# A nanobody against PAAR, mutation by mutation

The surface of PAAR covered by this nanobody is built from short strands and their neighboring loops. It presents methionine, valine, isoleucine and proline side chains, along with a lysine, a histidine and exposed backbone that can form hydrogen bonds.

Target sequence: MSSRPVIQGRAQILIGDTTSHGGVVISGSPTTTVEGRPIARVGDMVTCPLCKPHVFPIIEGLGAFTDNYMAVALHGHKIGCGATLIASSNSREE

Starting nanobody: QLQLVETGGGLVKPGGSLRLSCVVSGFTSSNAVSAWVRQAPGKELEWVSTILPNYGKIYYEDSVRGRFTISTDNAKNTLYLQMSSLKPEDTAVYYCARQDVSSGGGGLESGPWGQGTQVTVSS

Computed backbone of the complex, before any changes:
């Protein structure tokens, strides 16, 4: 049905994706969605179960590709505590 | 401009209780992360608690878990910290912090901070 966009060989990050620390992306674009889930950009918020204060911004993105003036975040980009974003498999479509 | 005003501090004996308030004014969002931090004399800032009300997430520093309760009142644009079973090591200036989840930014640690409210736990 729908597929996750891949930019320069990296999958785009969406709300609900996880991090290498077990965190979860909780904010994203006010306008742009993939599979009904907002895309994530630099500055979007991510939880972290391991690092205080347990919420961090995404700090890496691809500056050449923006959404509402914020660089889009891709698989492997980092959040403020140093964890890396993981693009998970999409939900199975029926 | 975003402004944060902390109140409710004071002098209290060990085992006592206080409720701190943080009134937020200026541009505000219906979706924000809020936190309390504190600074004891001569120490660095210490994180106390974080709340994400739209996501049902509440986090506490281990030393305050079970004694402190963070909450919000959306109608009053106010963040609370209910403190009980207070100990001398809780003595500090307490600050609130807030970050709009939707617009991003530098995170909670980049400010802005209010002027703080002093909590002193002493016999």
């Amino acid at each position: 049905m729908s597929s996750r966009p891949v930019i320069q060989g990296r999958a785009q990050i969406l709300i609900g994706d996880t991090t290498s620390h077990g965190g979860v992306v909780i904010s994203g674009s006010p306008t742009t969605t993939v599979e009904g889930r907002p895309i994530a950009r630099v500055g979007d918020m991510v939880t972290c179960p391991l690092c205080k204060p347990h919420v961090f911004p995404i700090i890496e993105g691809l500056g050449a590709f923006t959404d509402n003036y914020m660089a889009v975040a891709l698989h492997g980009h980092k959040i403020g505590c140093g964890a890396t974003l993981i693009a998970s498999s999409n939900s199975r479509e029926e | 401009q975003l402004q944060l005003v902390e109140t409710g501090g004071g002098l209290v004996k060990p085992g006592g209780s206080l409720r701190l308030s943080c009134v937020v004014s200026g541009f505000t969002s219906s979706n924000a992360v809020s936190a309390w931090v504190r600074q004891a004399p001569g120490k660095e800032l210490e994180w106390v608690s974080t709340i994400l009300p739209n996501y049902g997430k509440i986090y506490y520093e281990d030393s305050v878990r079970g004694r402190f309760t963070i909450s919000t009142d959306n109608a009053k644009n106010t963040l609370y910290l209910q403190m009980s079973s207070l100990k001398p090591e809780d003595t500090a200036v307490y600050y609130c912090a807030r970050q709009d989840v939707s617009s991003g930014g530098g995170g909670l640690e980049s400010g802005p901070w209010g002027q703080g409210t002093q909590v002193t736990v002493s016999s």

Residues are numbered sequentially along each chain, not by an antibody scheme. All structures and binding effects described here were predicted by computation, and none was measured.

At the start, the binder's second binding loop, CDR2, made hydrogen bonds from Thr50 and Tyr55 to the backbone of target Pro53 and Ile26, respectively. Its Leu52 lay against target Ile26 and Val55, and its Tyr59 against target His54. In the framework, Trp47 covered target Lys52, Pro53 and His54, while Glu61 formed a salt bridge with that lysine. In CDR3, Gln99 met target Met45, Val101 met target Ser27 and Met45, and Leu108 rested on target Pro53.

## Design 1: K57L

Predicted affinity rose with K57L in CDR2, and the mutation was kept. Binder Lys57 had made no steady contact, whereas leucine grazed target Thr47. Elsewhere, binder Glu109 reached target Pro53 and binder Val101 left target Met45. An uncharged side chain may suit this edge of the site, though so light a contact explains little.

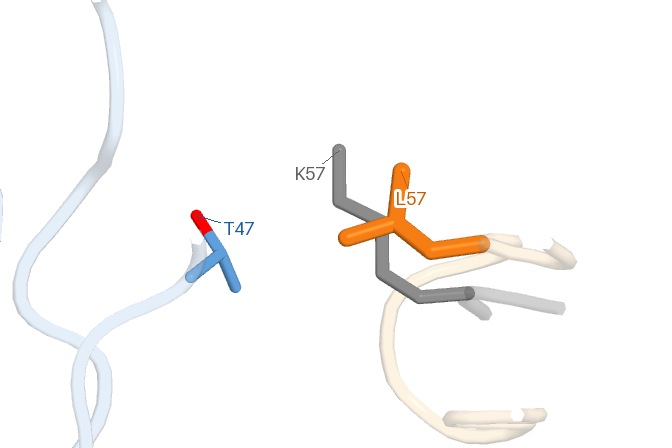
K57L near target Thr47, with the old side chain gray, the new one orange and the target's residues blue. Throughout, dashed lines are the polar contacts of just the one model drawn; the text goes by what most predictions agree on, which may be fewer bonds.

## Design 2: G107P and E109D

The CDR3 pair G107P and E109D strengthened the modelled interaction, and both were carried forward. Binder Gly107 had only brushed target Met45 and Pro57, but proline settled against the latter. The shorter Asp109 gave up target Pro53, and binder Val101 traded target Ile26 for Met45. Added nonpolar contact may have helped, but neither mutation was tested alone.

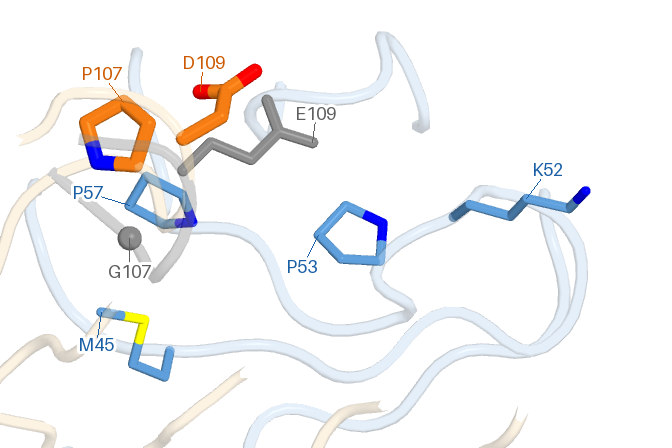
G107P and E109D with target Met45, Lys52, Pro53 and Pro57.

## Design 3: P107F

With P107F, predicted affinity was higher again, making this the best design so far. Proline's contact with target Pro57 gave way to light contacts with target Met45, Pro53 and Val55. Binder Val33 shifted from target Val55 to Met45, and binder Val101 regained target Ile26. A broad aromatic ring plausibly suits this nonpolar patch.

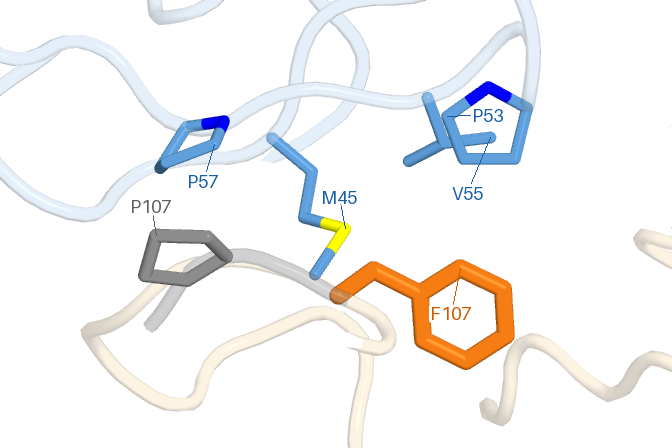
P107F with target Met45, Pro53, Val55 and Pro57.

## Design 4: Q99E and L108F

Combining Q99E and L108F in CDR3 made predicted affinity fall sharply, so the pair was dropped. Binder residue 99 still met target Met45, and residue 108 still met target Pro53. Binder Gly105 gained a backbone hydrogen bond to target Gly43, while binder Leu52 lost target Ile26. These modest shifts do not explain so large a drop.

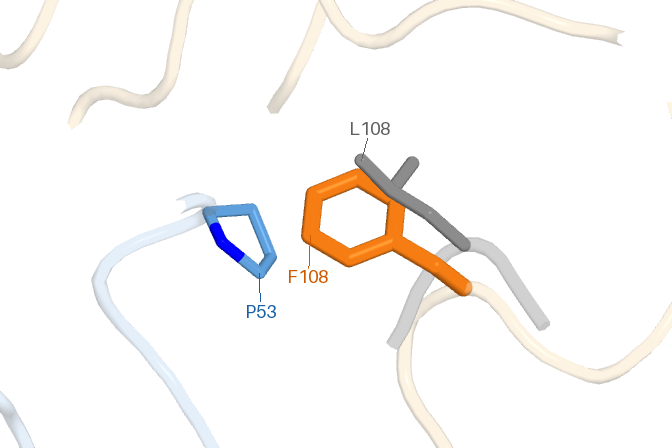
L108F beside target Pro53.

## Design 5: Y55R, L57I and G105I

The modelled interaction was much weaker with Y55R, L57I and G105I than in design 3. Binder Tyr55 had both leaned on target Ile26 and hydrogen-bonded to its backbone, while arginine merely skimmed target Ile15 and Ile26. Binder Ile57 had no steady partner, and Ile105 only grazed target Met45. Losing tyrosine's double role is a likely cause, though it was not isolated.

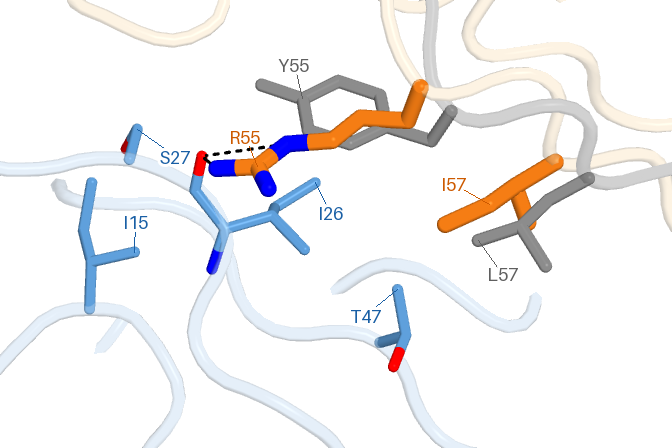
Y55R and L57I with target Ile15, Ile26, Ser27 and Thr47.

## Design 6: G105S

On its own, G105S in CDR3 lowered predicted affinity, and design 3 stayed ahead. Glycine had lightly touched target Gly43, Met45 and Pro57, and serine kept only the latter two. Binder Val33 also lost target Met45. In this version of the loop, adding a side chain may have disturbed the fit nearby.

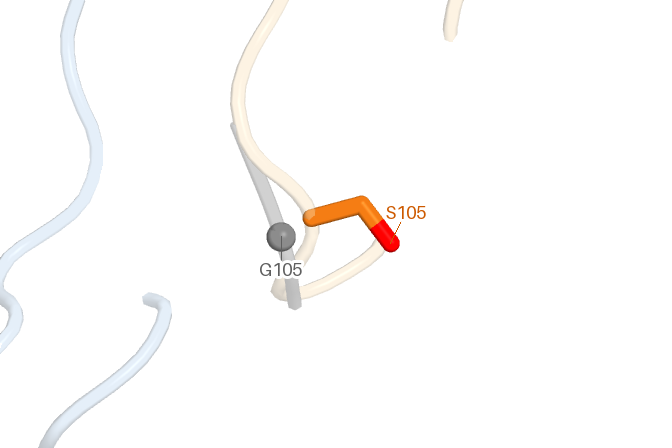
G105S, with no target residue close enough to be drawn.

## Design 7: L52F

Predicted affinity fell steeply with L52F in CDR2. Phenylalanine retained leucine's contacts with target Ile26 and Val55 and added target Thr47. Binder Gly105 also gained a backbone hydrogen bond to target Gly43, and binder Phe107 pressed closer to target Val55. The ring may be too bulky here, but the contacts alone do not account for the loss.

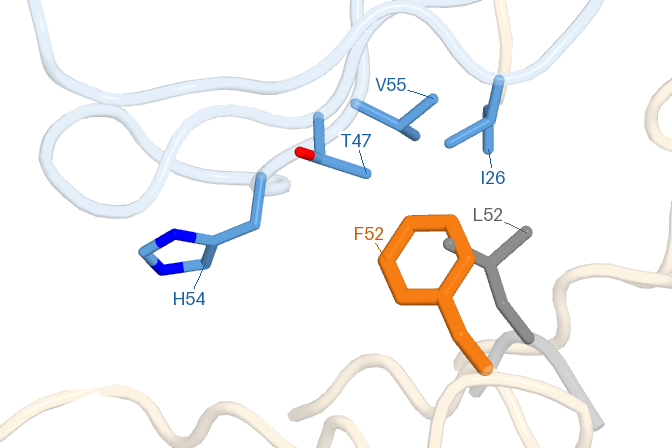
L52F among target Ile26, Thr47, His54 and Val55.

## Design 8: L52N and V101L

Together, L52N and V101L greatly weakened the modelled interaction. The nanobody adopted a different pose, in which neither new residue held a steady contact. Binder Leu52 had covered target Ile26 and Val55, and binder Val101 had met target Ile26 and Met45 while its backbone bonded to target Ser27. Either a polar asparagine on a nonpolar patch or a larger residue in CDR3 could have unseated it.

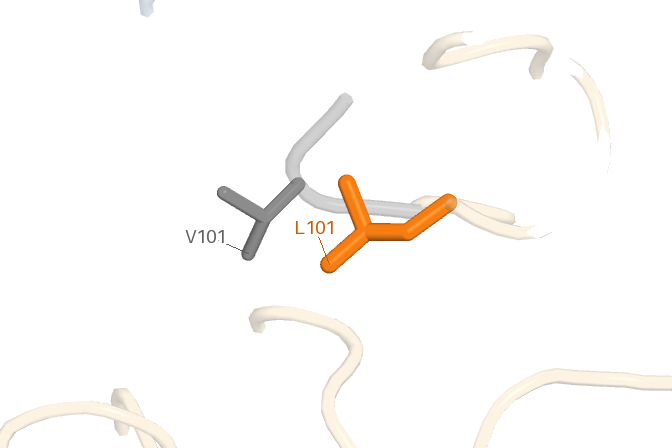
V101L, with the old binder laid onto the new pose and no target residue near enough to draw.

## Design 9: Y55K, D100S and L108E

Predicted affinity was far lower with Y55K, D100S and L108E. The binder could not be placed reliably, so its new contacts are unknown. Previously, binder Tyr55 had held target Ile26, Asp100 had brushed target Met45, and Leu108 had rested on target Pro53. Putting charges where side chains had met nonpolar surface was probably costly.

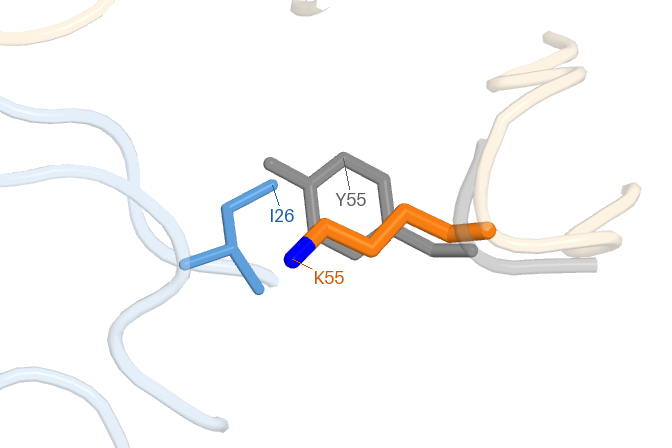
Y55K near target Ile26, with the variant laid onto the earlier design's pose.

## Design 10: L57I

The CDR2 mutation L57I weakened the modelled interaction relative to design 3. Both side chains grazed target Thr47, but with isoleucine present, binder Val33 lost target Met45. Isoleucine is the same size as leucine and branches closer to the backbone, so the result suggests that shape matters here as well as hydrophobicity.

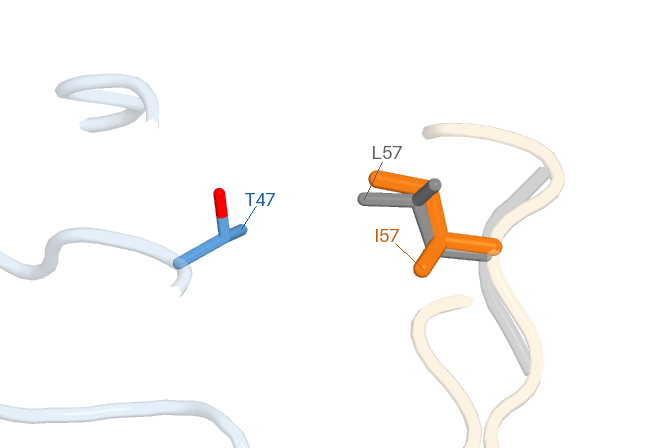
L57I beside target Thr47.

## Design 11: S103R, G105S and L108F

A large fall in predicted affinity followed S103R, G105S and L108F, all in CDR3. Binder residue 103 still skimmed target Gly43, residue 108 still lay on target Pro53, and Ser105 brushed only target Pro57. Binder Glu61 and Phe107 gained contact with target Lys52 and Val55, respectively. However, binder Leu52 lost target Ile26, and binder Val101 lost its hydrogen bond to target Ser27. The overlap with design 4 casts suspicion on L108F without isolating it.

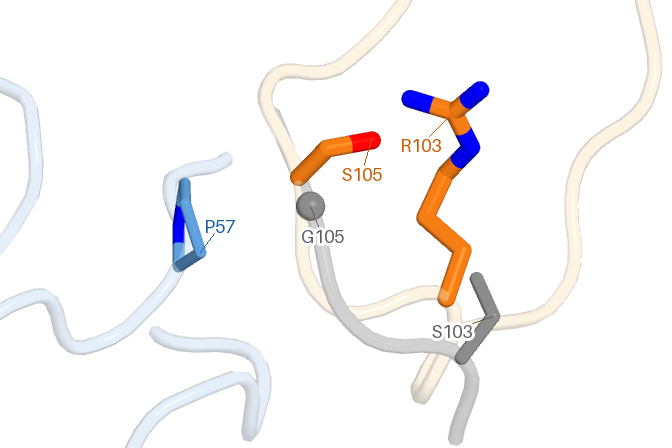
G105S and S103R with target Pro57.

## Design 12: T50L, V101H and G106V

With T50L, V101H and G106V, the modelled interaction became much weaker, and no trustworthy pose emerged. Binder Thr50 and Val101 had made hydrogen bonds to target Pro53 and Ser27, while Gly106 had just reached target Pro57. Every replacement was larger, and leucine lacks threonine's hydroxyl, so crowding and a missing hydrogen bond are both plausible causes.

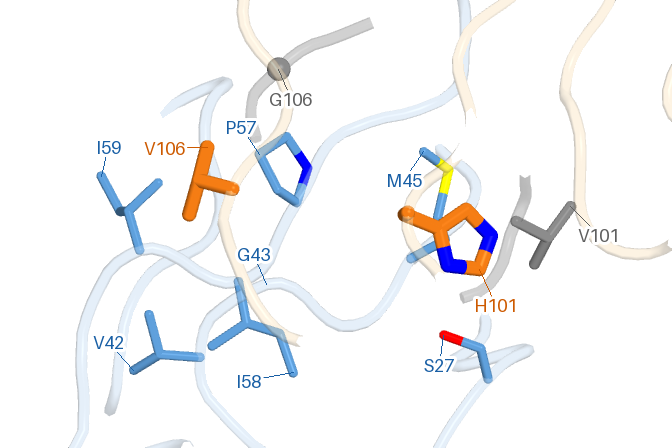
V101H and G106V laid onto the earlier design's pose, with target residues including Ser27, Gly43, Met45 and Pro57.

## Design 13: G105A

G105A gave lower predicted affinity than the best design so far. Of glycine's light contacts, alanine retained only target Met45. Binder Phe107 settled onto target Pro53, but binder Val33 left target Met45 and binder Val101 lost its hydrogen bond to target Ser27. Even a methyl group seems able to shift contacts elsewhere in this loop.

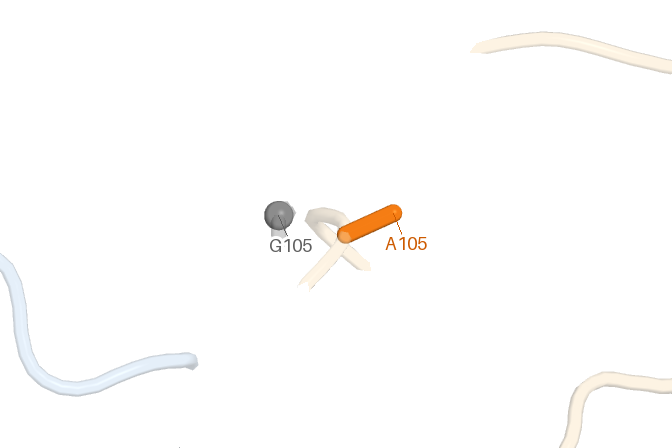
G105A, with no target residue within drawing distance.

## Design 14: L57D and G105Y

Predicted affinity fell with L57D and G105Y. Binder Asp57 lost leucine's touch on target Thr47, and Tyr105 only skimmed target Gly43 and Met45. The binder gained contacts with target Ser27, Thr47 and Val55, but its Val33 left target Met45. Target Ile26 lost both its contact with binder Leu52 and its hydrogen bond from binder Tyr55, which may have outweighed the gains.

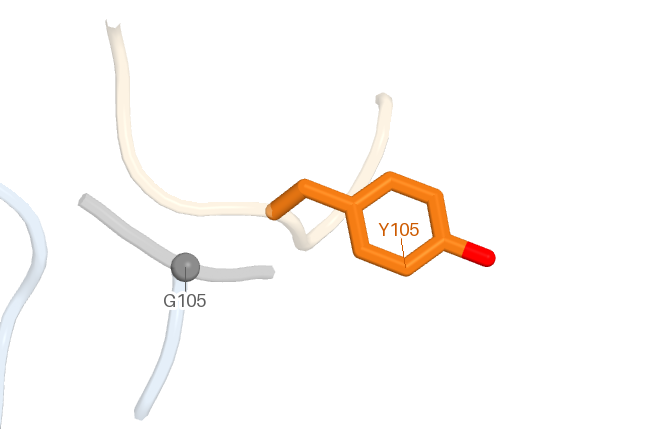
G105Y, with no target residue close enough to show.

## Design 15: V33W

In CDR1, V33W made the modelled interaction far weaker. Valine had sat against target Met45, and with tryptophan the binder had no dependable placement. The simplest inference is that the space beside this methionine accommodates a small branched side chain but not a double ring.

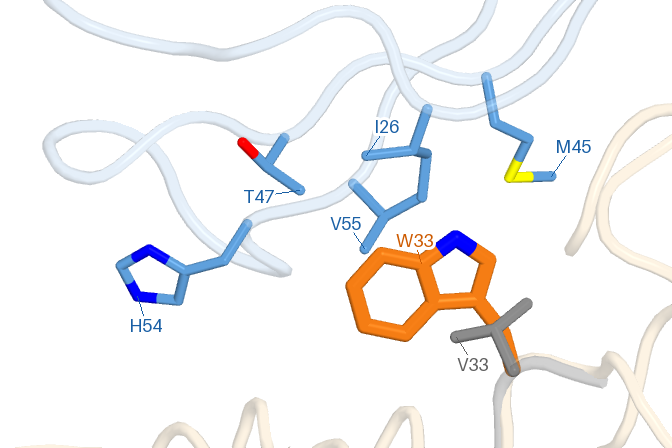
V33W laid onto the earlier design's pose, with target Ile26, Met45, Thr47, His54 and Val55.

## Design 16: T50V

T50V in CDR2 sent predicted affinity far below that of design 3 and left the pose uncertain. Threonine had hydrogen-bonded to the backbone of target Pro53. Valine has nearly the same shape but carries a methyl in place of the hydroxyl, so this comparison points to the hydroxyl and its bond as important.

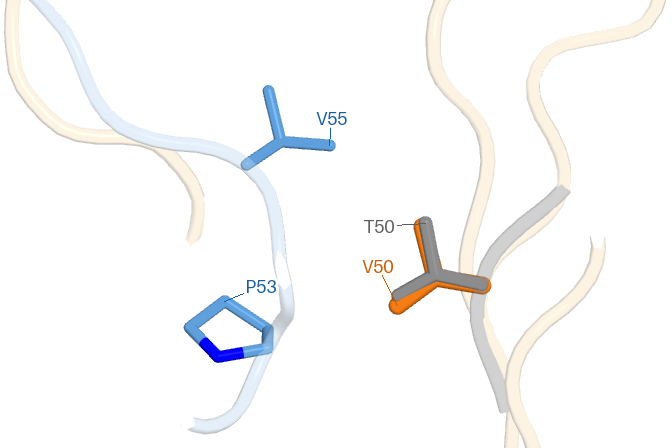
T50V laid onto the earlier design's pose, with target Pro53 and Val55.

## Design 17: Q99E, G105S and F107Y

Predicted affinity rose with Q99E, G105S and F107Y, and this became the best design so far. Binder Tyr107 lay against target Pro57, replacing phenylalanine's scattered light contacts. Binder Glu99 stayed on target Met45, and Ser105 brushed target Met45 and Pro57. Binder Val101 lost its hydrogen bond to target Ser27, and binder Leu108 left target Pro53. No single mutation can take the credit, but G105S had been unfavorable alone, which suggests that its neighbors offset or altered its effect.

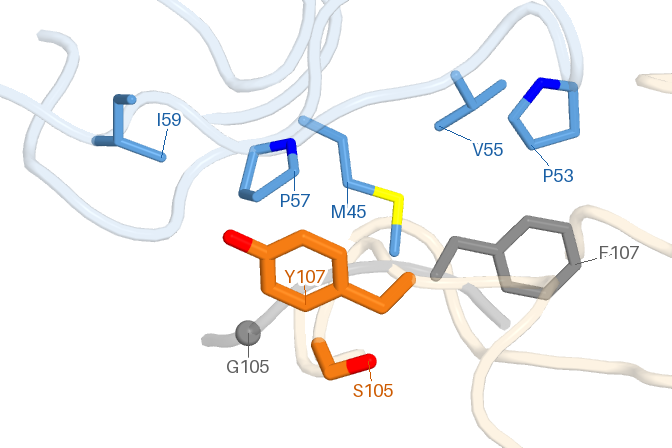
F107Y and G105S with target Met45, Pro53, Val55, Pro57 and Ile59.

## Design 18: S105G

The reversion S105G made the modelled interaction much weaker than in design 17 and was not kept. Glycine exchanged serine's light contacts for a backbone hydrogen bond to target Gly43. Binder Tyr107 added target Phe56 and Gly80, and binder Leu108 regained target Pro53. These gains leave the drop unexplained. Still, serine was favored alongside binder Glu99 and Tyr107, whereas glycine had been favored alongside Gln99 and Phe107.

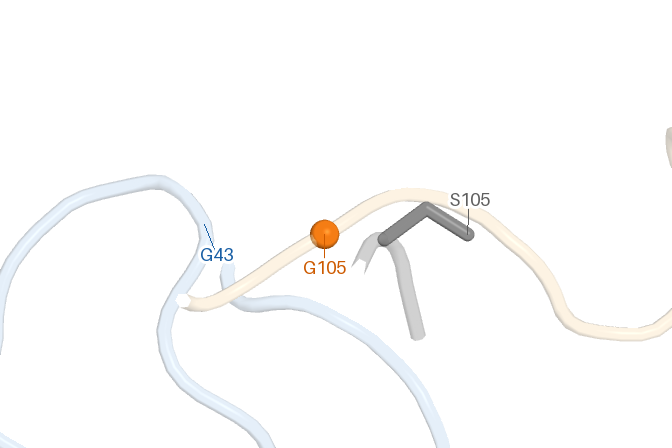
S105G beside target Gly43.

## What this target wants from a binder

Design 17 was the best overall, with a confidently modelled interface and far higher predicted affinity than the start. It differed from the start by K57L, Q99E, G105S, G107Y and E109D.

Final nanobody: QLQLVETGGGLVKPGGSLRLSCVVSGFTSSNAVSAWVRQAPGKELEWVSTILPNYGLIYYEDSVRGRFTISTDNAKNTLYLQMSSLKPEDTAVYYCAREDVSSGSGYLDSGPWGQGTQVTVSS

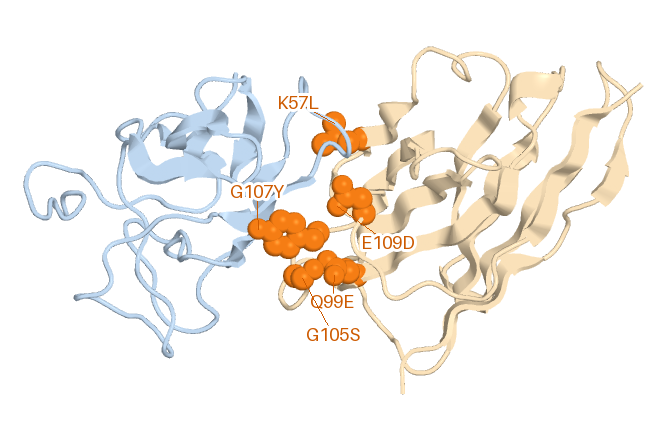
The whole final complex, with the target pale blue, the binder pale orange and the side chains that differ from the start as orange spheres.

The predictions favor a binder that covers PAAR's nonpolar side chains while hydrogen-bonding to its loop backbone. The clearest preferences on the binder are threonine at 50 for the backbone of target Pro53, a compact valine at 33 for target Met45, and leucine at 52 for target Val55. Binder Tyr55 and Val101 near target Ile26, and Leu108 near target Val55, also appear worth keeping, though they were changed only in combinations. Binder Trp47, Tyr59 and Glu61 held the target loop from Lys52 to His54 and were never varied.

Elsewhere on the binder, the predictions favor leucine at 57 and an aromatic ring at 107, with Glu99, Ser105 and Tyr107 best treated as a set. They disfavor large rings at 33 or 52, loss of the hydroxyl at 50 and, less certainly, positive charge at 55 or phenylalanine or glutamate at 108. Extra contacts often accompanied lower predicted affinity, so the models favor side chains that fit this surface over those that merely touch more of it.